The target is a DUF4783 domain-containing protein from unclassified Labrenzia.

Target sequence: MKKVLLLGFLICMTWSSPTLACTVNGKDWAGAVNGVLEAFKNGKYQDVKEIIKENIRVENGQEFQKLVSDLEEYEPDGFDKCRIFMREERPPIVEKLIFQFMGTDGNGIFVYLLVVDGGREFKSGIQILRVSTDIEDILKIWSNS

Starting binder sequence: MELEELKKELKYAIKKFKKDENPPVVDKLKEVTKKIKAYASGNKEVADIAEELLKVIEEYEKGEASKAELIFEALYVLFKLYELKKQ

Predicted complex (target, then binder):
Amino acid sequence: MKKVLLLGFLICMTWSSPTLACTVNGKDWAGAVNGVLEAFKNGKYQDVKEIIKENIRVENGQEFQKLVSDLEEYEPDGFDKCRIFMREERPPIVEKLIFQFMGTDGNGIFVYLLVVDGGREFKSGIQILRVSTDIEDILKIWSNS
Amino acid sequence: MELEELKKELKYAIKKFKKDENPPVVDKLKEVTKKIKAYASGNKEVADIAEELLKVIEEYEKGEASKAELIFEALYVLFKLYELKKQ
């Protein structure tokens, strides 16, 4: 009489494939980066300001507020699709990442992050955040960093 | 020069598809993707990504994939073409 319950749990284990979305692991800066990715996914673009402010490299609040306003107009509900385009470790302390985002309406962006792993000597965090709708623009930023 | 032409063709095909979803535009995107797959026969990663785009185009034609899903995958192919370096 109890054997039927076990079959239901085995079926649920095959649905884990959506967990391959944009996340990064195993680094001091990963929490900040994953917070930024979640903010883009959910259209909570002001949360990015607080995350970057905590990492102390936000220099131009007016330029950042314009980015937030532009994103709110472009995709108010966020981007439901995300992919890691490129990730490169620049030993000893720098990583460069490009993410692709896409909304349900077909509006997309590319997000460049330069992150620093400060180890024991420096604070880890996001040093550069750039957003563009143009692949050539984001790749130019990548090459110049 | 063939790589640069493929980048331009794909970029243009994506741009046209964003504005106009009628069958000739979709057929052009498929045609360009087949050229990219053939060009990339020696690069498994790029060839596999191009093949995945072909599958998504077919799904779109059947109403099984969205415009957004197609653009998302097409831009990934375009990105991979830009990543290829002439050595």
């Amino acid at each position: 009489m109890k054997k039927v319950l076990l079959l239901g749990f085995l079926i649920c284990m095959t649905w884990s494939s959506p967990t391959l979305a944009c996340t990064v692991n195993g680094k001091d800066w990963a929490g900040a980066v994953n917070g930024v990715l979640e903010a883009f996914k959910n259209g909570k673009y002001q949360d990015v300001k607080e995350i970057i402010k905590e990492n102390i490299r936000v220099e131009n609040g007016q330029e950042f507020q314009k980015l937030v306003s532009d994103l709110e107009e472009y995709e108010p509900d966020g981007f439901d699709k995300c992919r890691i385009f490129m990730r490169e470790e620049r030993p000893p302390i720098v990583e460069k990442l490009i993410f692709q985002f896409m909304g349900t309406d077909g509006n997309g962006i590319f997000v460049y992050l330069l992150v620093v792993d400060g180890g024991r000597e420096f604070k880890s965090g996001i040093q550069i955040l750039r957003v563009s709708t143009d692949i050539e623009d984001i790749l130019k930023i990548w090459s110049n960093s | 020069m063939e790589l640069e032409e493929l980048k331009k063709e794909l970029k243009y095909a994506i741009k046209k598809f964003k504005k106009d979803e009628n069958p000739p535009v979709v057929d052009k995107l498929k045609e360009v993707t087949k050229k990219i797959k053939a060009y990339a026969s020696g690069n498994k990663e790029v060839a596999d990504i191009a093949e995945e785009l072909l599958k998504v185009i077919e799904e779109y034609e059947k109403g099984e994939a969205s415009k957004a899903e197609l653009i998302f995958e097409a831009l990934y192919v375009l990105f991979k073409l830009y990543e290829l370096k002439k050595q």

Nothing here has been tested in the lab: all structures and all effects on binding are a model's predictions.

Let's talk about E73L/L75Y/L78K. It is predicted to hurt binding badly, so the starting design remains the incumbent, the best so far. All three positions lie on the binder's helix 4, where E73 forms a salt bridge with target R83, L78 rests against target I135, and L75 grazes a mostly nonpolar patch. Losing the charge pair, crowding the patch or putting lysine beside isoleucine could each be costly, but the variant cannot be placed reliably enough to tell.

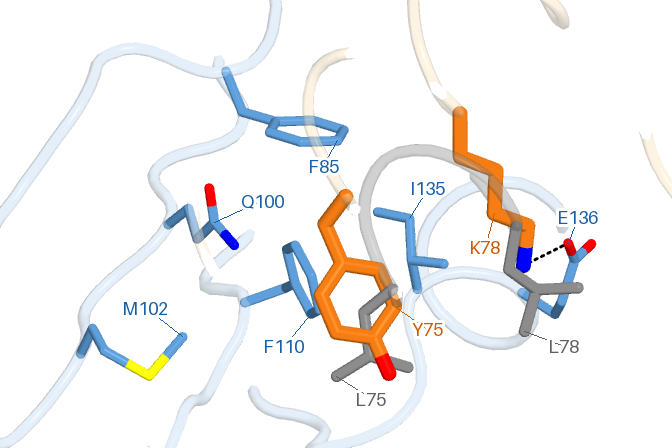
L75Y and L78K near target F85, Q100, M102, F110 and I135, with old side chains in gray, new ones in orange and target residues in blue. Dashes in these pictures mark polar contacts in a single prediction; only those that persist from model to model count as bonds in the text.

Introduced into the incumbent, Y76E/Y82E produces a large predicted loss in binding and leaves no dependable pose. Binder Y76 lies against target R83 and F85, while Y82 meets target I135, E136 and L139 and hydrogen-bonds to E136. Glutamates give up both ring surfaces, and the one at 82 may also repel E136.

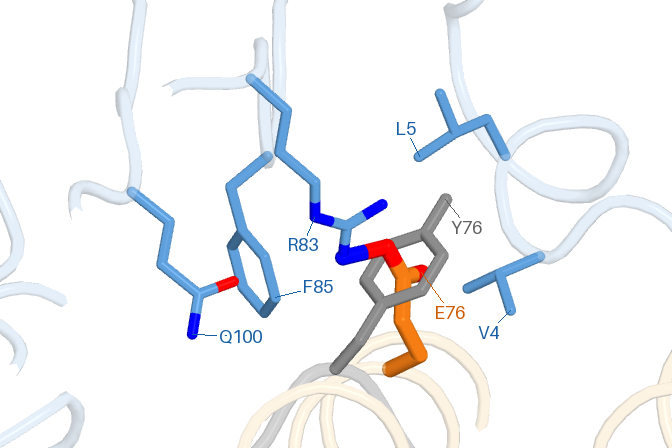
Y76E beside target R83, F85 and Q100.

What K11F/I71V/F79D does to predicted binding is weaken it sharply. Binder F79 sits among target F85, M86, I135 and L139, an oily setting that should suit aspartate poorly. The other edits shorten I71, which touches target M102, and remove a helix 1 charge near target E136. With the pose uncertain, F79D is only the leading suspect.

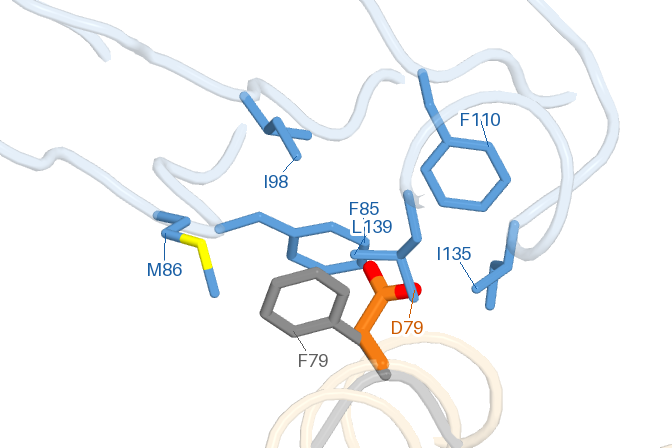
F79D, with the variant laid onto the earlier design's pose, near target F85, M86, I135 and L139.

Consider I71V/Y76F/L78F. It hurts predicted binding severely, and no credible pose emerges. The edits look mild: less carbon against target M102, no hydroxyl beside target R83, and a bulkier group against target I135. The original contacts do not explain so large a loss.

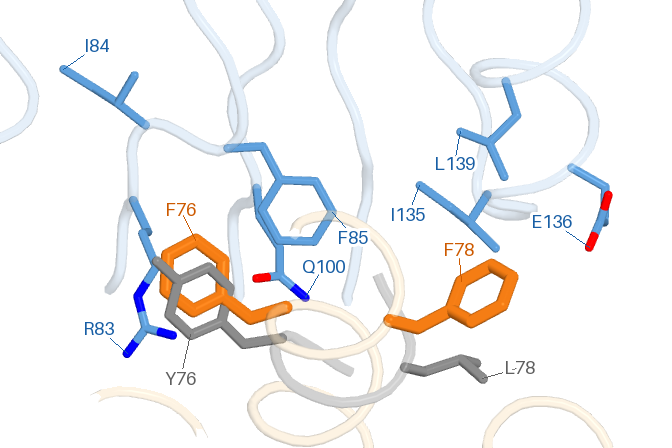
Y76F and L78F with target R83, F85, Q100 and I135.

Made in the incumbent, L75W/F79Y brings a steep drop in predicted binding. Binder L75 only brushes target F85, Q100, M102, F110 and I135, but that need not mean there is room for tryptophan. F79Y adds a hydroxyl to a ring with nonpolar neighbours. Either could disturb the fit, and the complex is too uncertain to separate them.

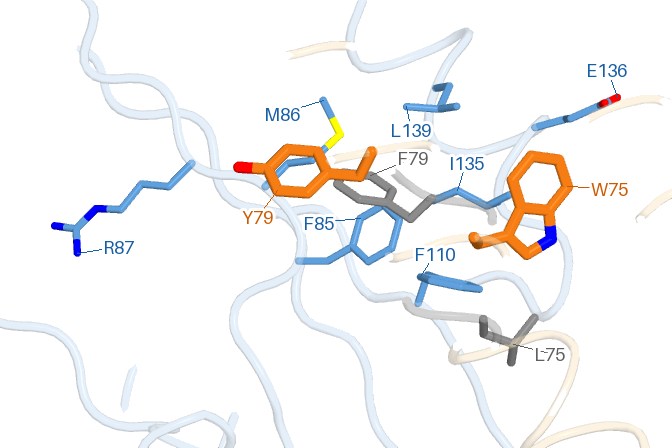
F79Y and L75W near target F85, M86, F110, I135 and L139.

What Y76D/Y82H does to binding, as modelled, is weaken it greatly, with no trustworthy pose. Aspartate might seem a partner for target R83, but it cannot cover target F85 as a ring does. Histidine at binder 82 offers target I135 and L139 a smaller, more polar surface. Both changes plausibly erode packing.

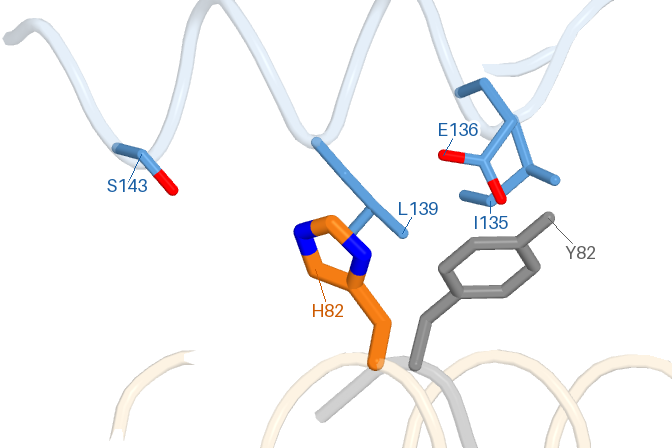
Y82H beside target I135, E136 and L139.

Let's look at A68G/K80F. It is predicted to do heavy damage to binding, and the binder's placement becomes unclear. Binder A68 touches a target loop at T104, and K80 just reaches target F85. Glycine removes the contacting methyl and may loosen helix 4, though the effect of the new phenylalanine is unknown.

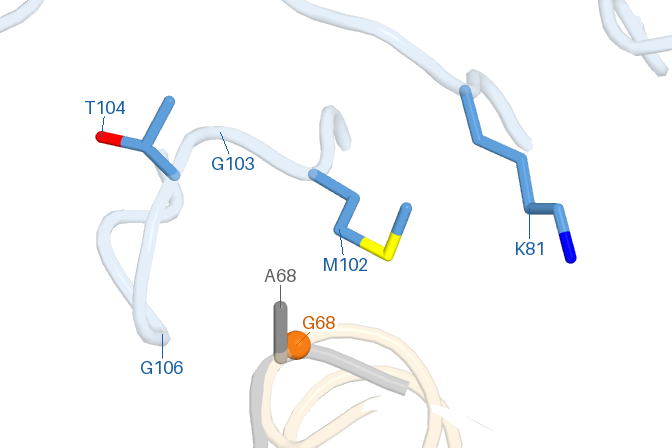
A68G near target K81, M102 and T104.

Introduced into the incumbent, F72Y/F79H/Y82N causes a major loss of predicted binding. Binder F72 lies across target K81, C82, R83, Q100 and M102, and tyrosine preserves its ring. The other two edits put more polar groups where aromatic rings meet target I135 and L139. They seem the likelier cause, although there is no reliable pose to check.

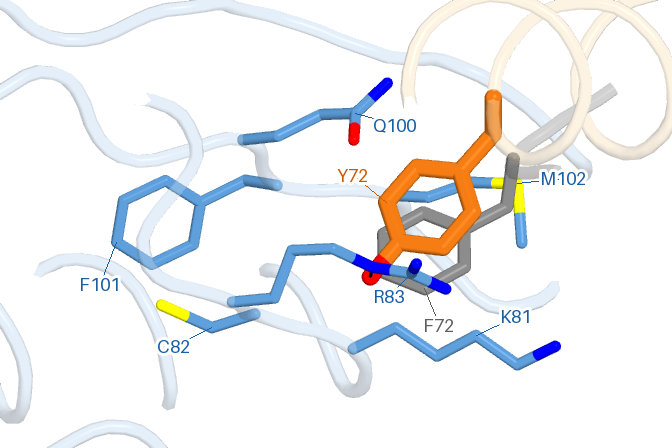
F72Y with target K81, C82, R83, Q100 and M102.

What E73L/Y76E/E83A does to computed binding is cut it drastically, again without a settled pose. It removes the binder's salt bridge to target R83, the ring over target R83 and F85, and most of the side chain touching target M86. A new glutamate at 76 evidently does not make up for these changes.

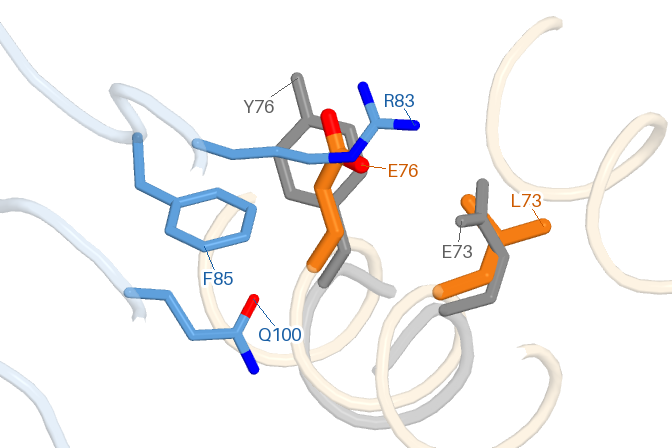
Y76E and E73L beside target R83, F85 and Q100.

Take K11A/F79P. It hurts predicted binding badly, and the binder shifts on the target. P79 still touches target F85 and M86 but loses I135 and L139, while A11 makes no lasting contact. Further along the helix, binder A68 moves from target T104 to M102, I71 leaves M102, and F72 loses its backbone hydrogen bond to target R83. Proline probably both underfills the site and distorts helix 4.

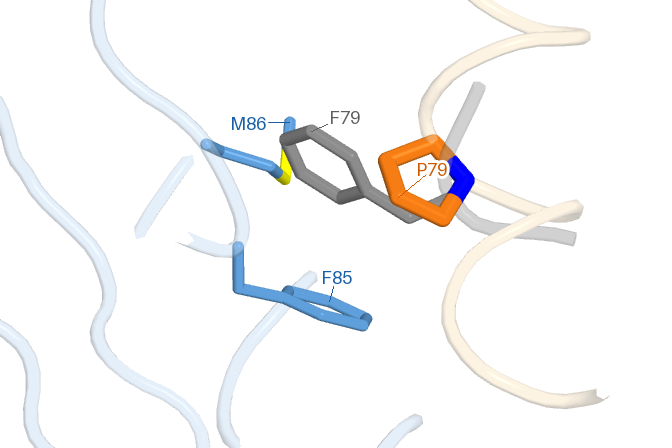
F79P with target F85 and M86, the old binder laid onto the new pose.

Added to the incumbent, E83I/K86M produces a predicted gain in binding, and this design becomes the incumbent. Binder E83 touched target M86, and isoleucine keeps that contact while also reaching target L139. In the loop after helix 4, binder K86 had no stable partner, whereas methionine settles against target W142. Replacing charges with nonpolar groups appears to extend the hydrophobic interface, though the two edits' shares are unknown.

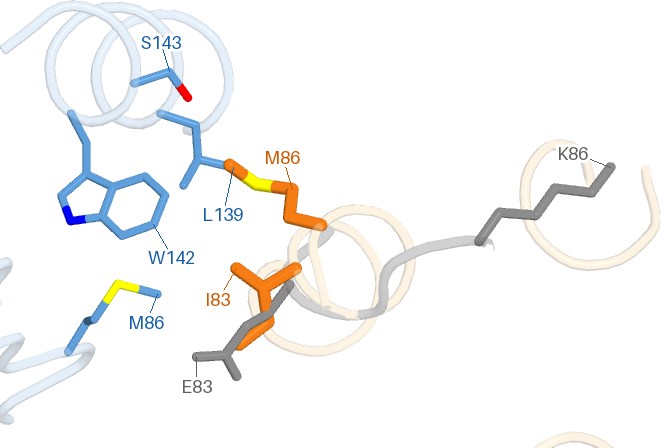
E83I and K86M with target M86, L139 and W142.

What I71L/F72Y/Y82L does to predicted binding is strengthen it, so it takes over as the incumbent and keeps E83I/K86M. Binder Y72 retains most of phenylalanine's packing and its backbone hydrogen bond to target Q100. It also hydrogen-bonds to the target backbone at C82 and R83 and to the R83 side chain, suggesting that a hydroxyl suits this polar strand.

Binder L71 touches target G106 instead of M102. L82 stays against target E136 and L139 but gives up tyrosine's hydrogen bond, and both it and L78 lose their packing against target I135. No edit is isolated, but F72Y's presence here suggests that its companions caused the loss in F72Y/F79H/Y82N.

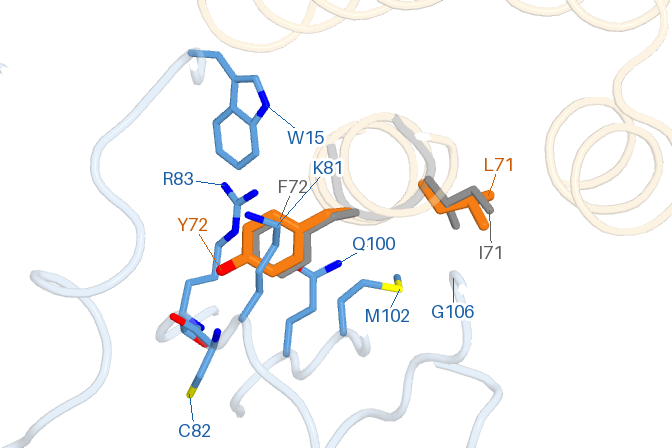
F72Y and I71L near target K81, C82, R83, Q100, M102 and G106.

Let's talk about E52R/E73I/F79Y. It is predicted to hurt binding severely and yields no convincing pose. Binder E52, on helix 3, has no regular target contact. The other edits remove the salt bridge to target R83 and add a hydroxyl near target F85, M86, I135 and L139, either of which could account for the loss.

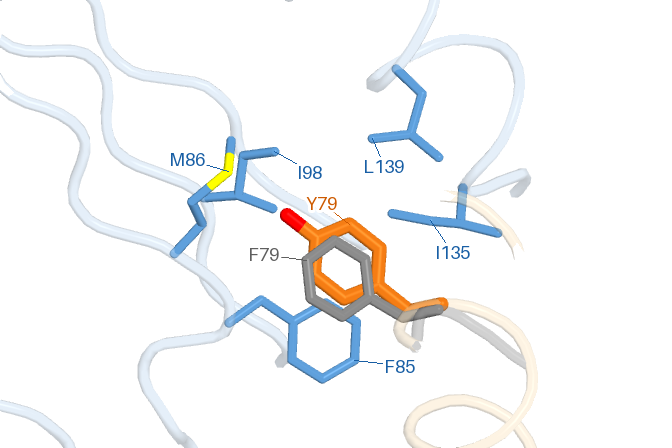
F79Y, with the variant laid onto the earlier design's pose, among target F85, M86, I135 and L139.

Introduced into the incumbent, E52D/L78M produces essentially no net change in predicted binding and is not kept. Binder position 52 stays out of steady contact. L78 now only skims target I135, and methionine lets that contact lapse, so it appears to contribute little in this background.

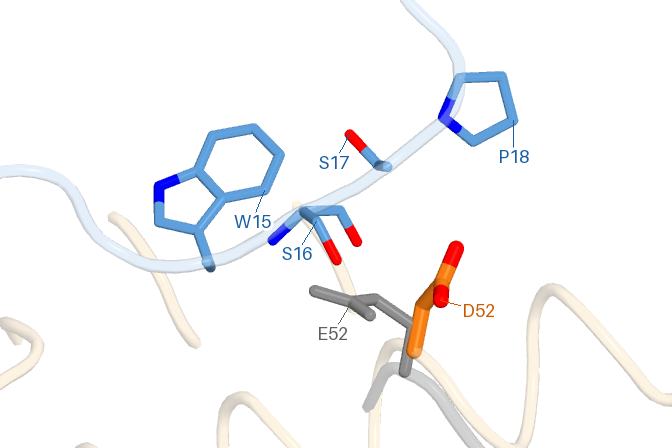
E52D with target W15, S16, S17 and P18.

What A68I/K80R does to modelled binding is weaken it greatly. Binder I68 reaches target K81, M102 and G106 as well as T104, while R80 loses lysine's faint contact with target F85. Meanwhile binder L71 swaps target G106 for M102, and Y72 loses its hydrogen bond to the target R83 side chain. The extra bulk may nudge the helix out of its preferred fit despite touching more of the target.

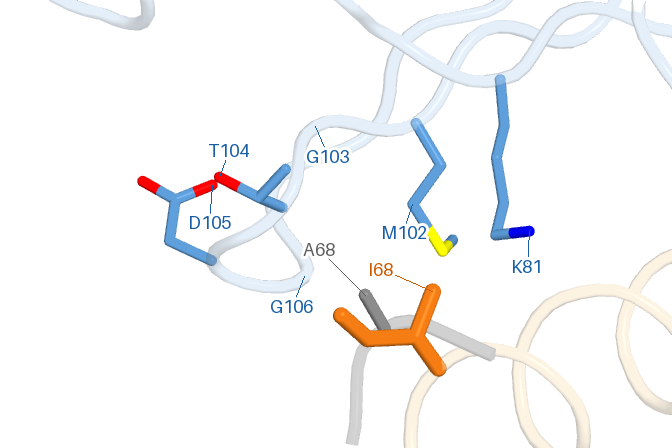
A68I near target K81, M102, T104 and G106.

Consider E52Q/F79V. It hurts predicted binding substantially. Binder position 52 has no steady partner before or after, which points to F79V. Valine touches target F85, F110 and I135 but misses M86 and L139, and binder Y72 trades its hydrogen bond with the target R83 side chain for one involving backbone. Being nonpolar seems insufficient at 79 without phenylalanine's reach.

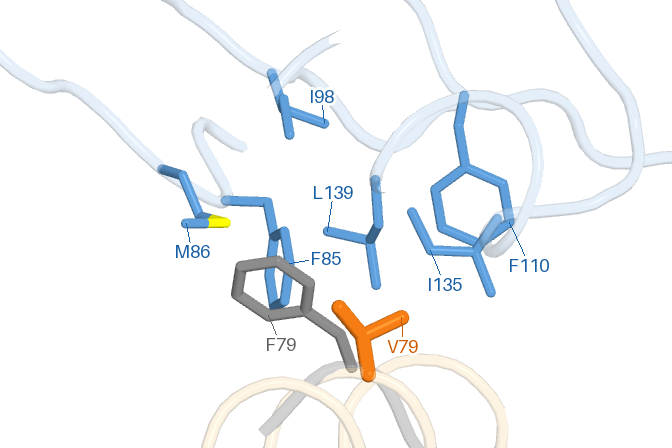
F79V among target F85, M86, F110, I135 and L139.

Made in the incumbent, E69D/L75G/Y76H leaves predicted binding about level and is not carried forward. Binder D69 turns a packing contact with target K81 into a salt bridge. H76 still covers target R83 and F85 and adds a hydrogen bond to R83. G75 loses the contact leucine makes with target F110 in the incumbent, while binder L71, Y72 and L78 pick up target M102, C82 and I135, respectively. Gains and losses may cancel.

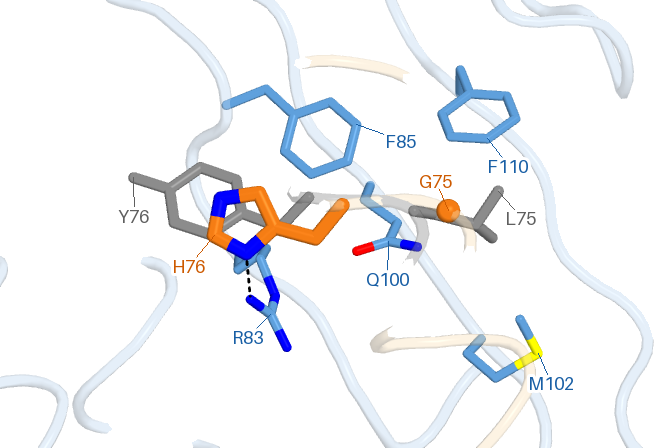
Y76H and L75G with target R83, F85, Q100 and F110.

What V56N/E69Q does to predicted binding is leave it about as is, and the incumbent stays. Binder position 56, on helix 3, has no lasting target contact in either form. Q69 leans on target K81 as glutamate does, so a negative charge there seems dispensable.

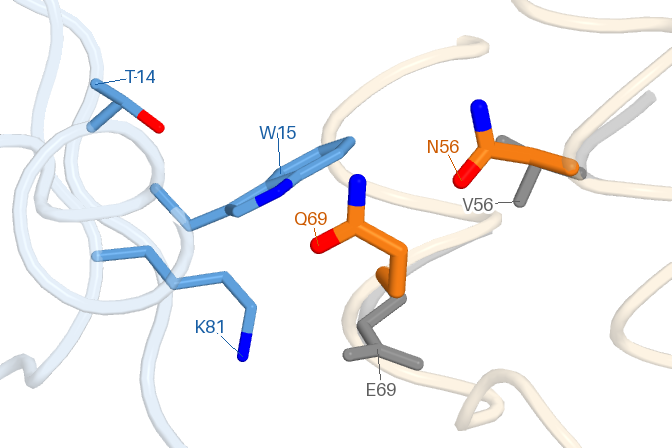
E69Q and V56N with target T14, W15 and K81.

Let's look at Y72M/Y76H. It hurts predicted binding and is dropped. Binder M72 covers much the same surface as tyrosine but loses the hydrogen bonds to target C82 and R83. H76 hydrogen-bonds to target R83 and the F85 backbone. Elsewhere, binder A68 slides from target T104 to K81 and M102, L75 gains target I135, and L82 leaves target E136. Since Y76H was tolerated in E69D/L75G/Y76H, losing Y72 is the likelier cause.

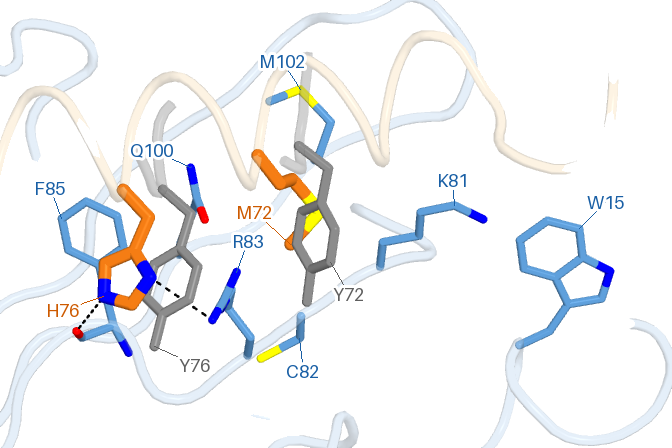
Y72M and Y76H near target K81, C82, R83, F85, Q100 and M102.

The best design overall carries I71L/F72Y/Y82L/E83I/K86M. It is predicted to bind better than the start, and its interface is modelled with confidence.

Final binder sequence: MELEELKKELKYAIKKFKKDENPPVVDKLKEVTKKIKAYASGNKEVADIAEELLKVIEEYEKGEASKAELLYEALYVLFKLLILKMQ

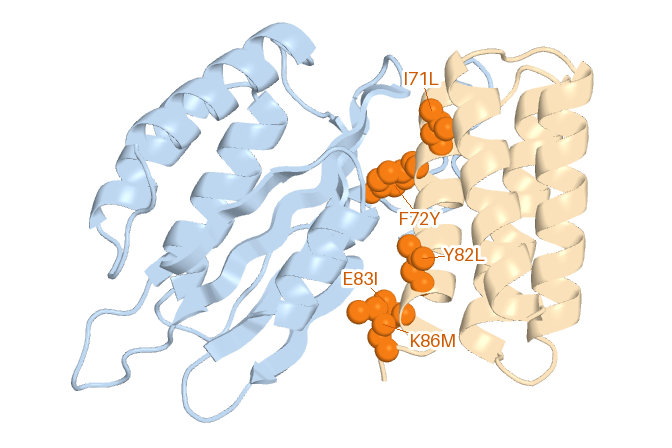
The whole final complex, with the target in pale blue, the binder in pale orange and side chains that differ from the start as orange spheres.

Against this target, the predictions favor a binder helix 4 that presents polar partners to the strand around target R83 and nonpolar ones toward target L139 and W142. On the polar side, they favor tyrosine at binder 72 for packing and hydrogen bonds, glutamate at 73 for the salt bridge to target R83, and a ring with a polar group, tyrosine or possibly histidine, at 76. On the nonpolar side, they favor phenylalanine at binder 79, where every replacement came with a large predicted loss, along with leucine at 82, isoleucine at 83 and methionine at 86. Alanine at binder 68 and leucine at 71 suit target T104 and G106, and binder K11 pairs with target E136 in the final model.

The predictions disfavor acids at binder 76, polar replacements at 82, nonpolar residues at 73, large aromatics at 75, and glycine or isoleucine at 68. Binder positions 52, 56 and 69 accept some changes without predicted benefit. Because every design combines edits, these preferences are inferences, firmest where several substitutions agree.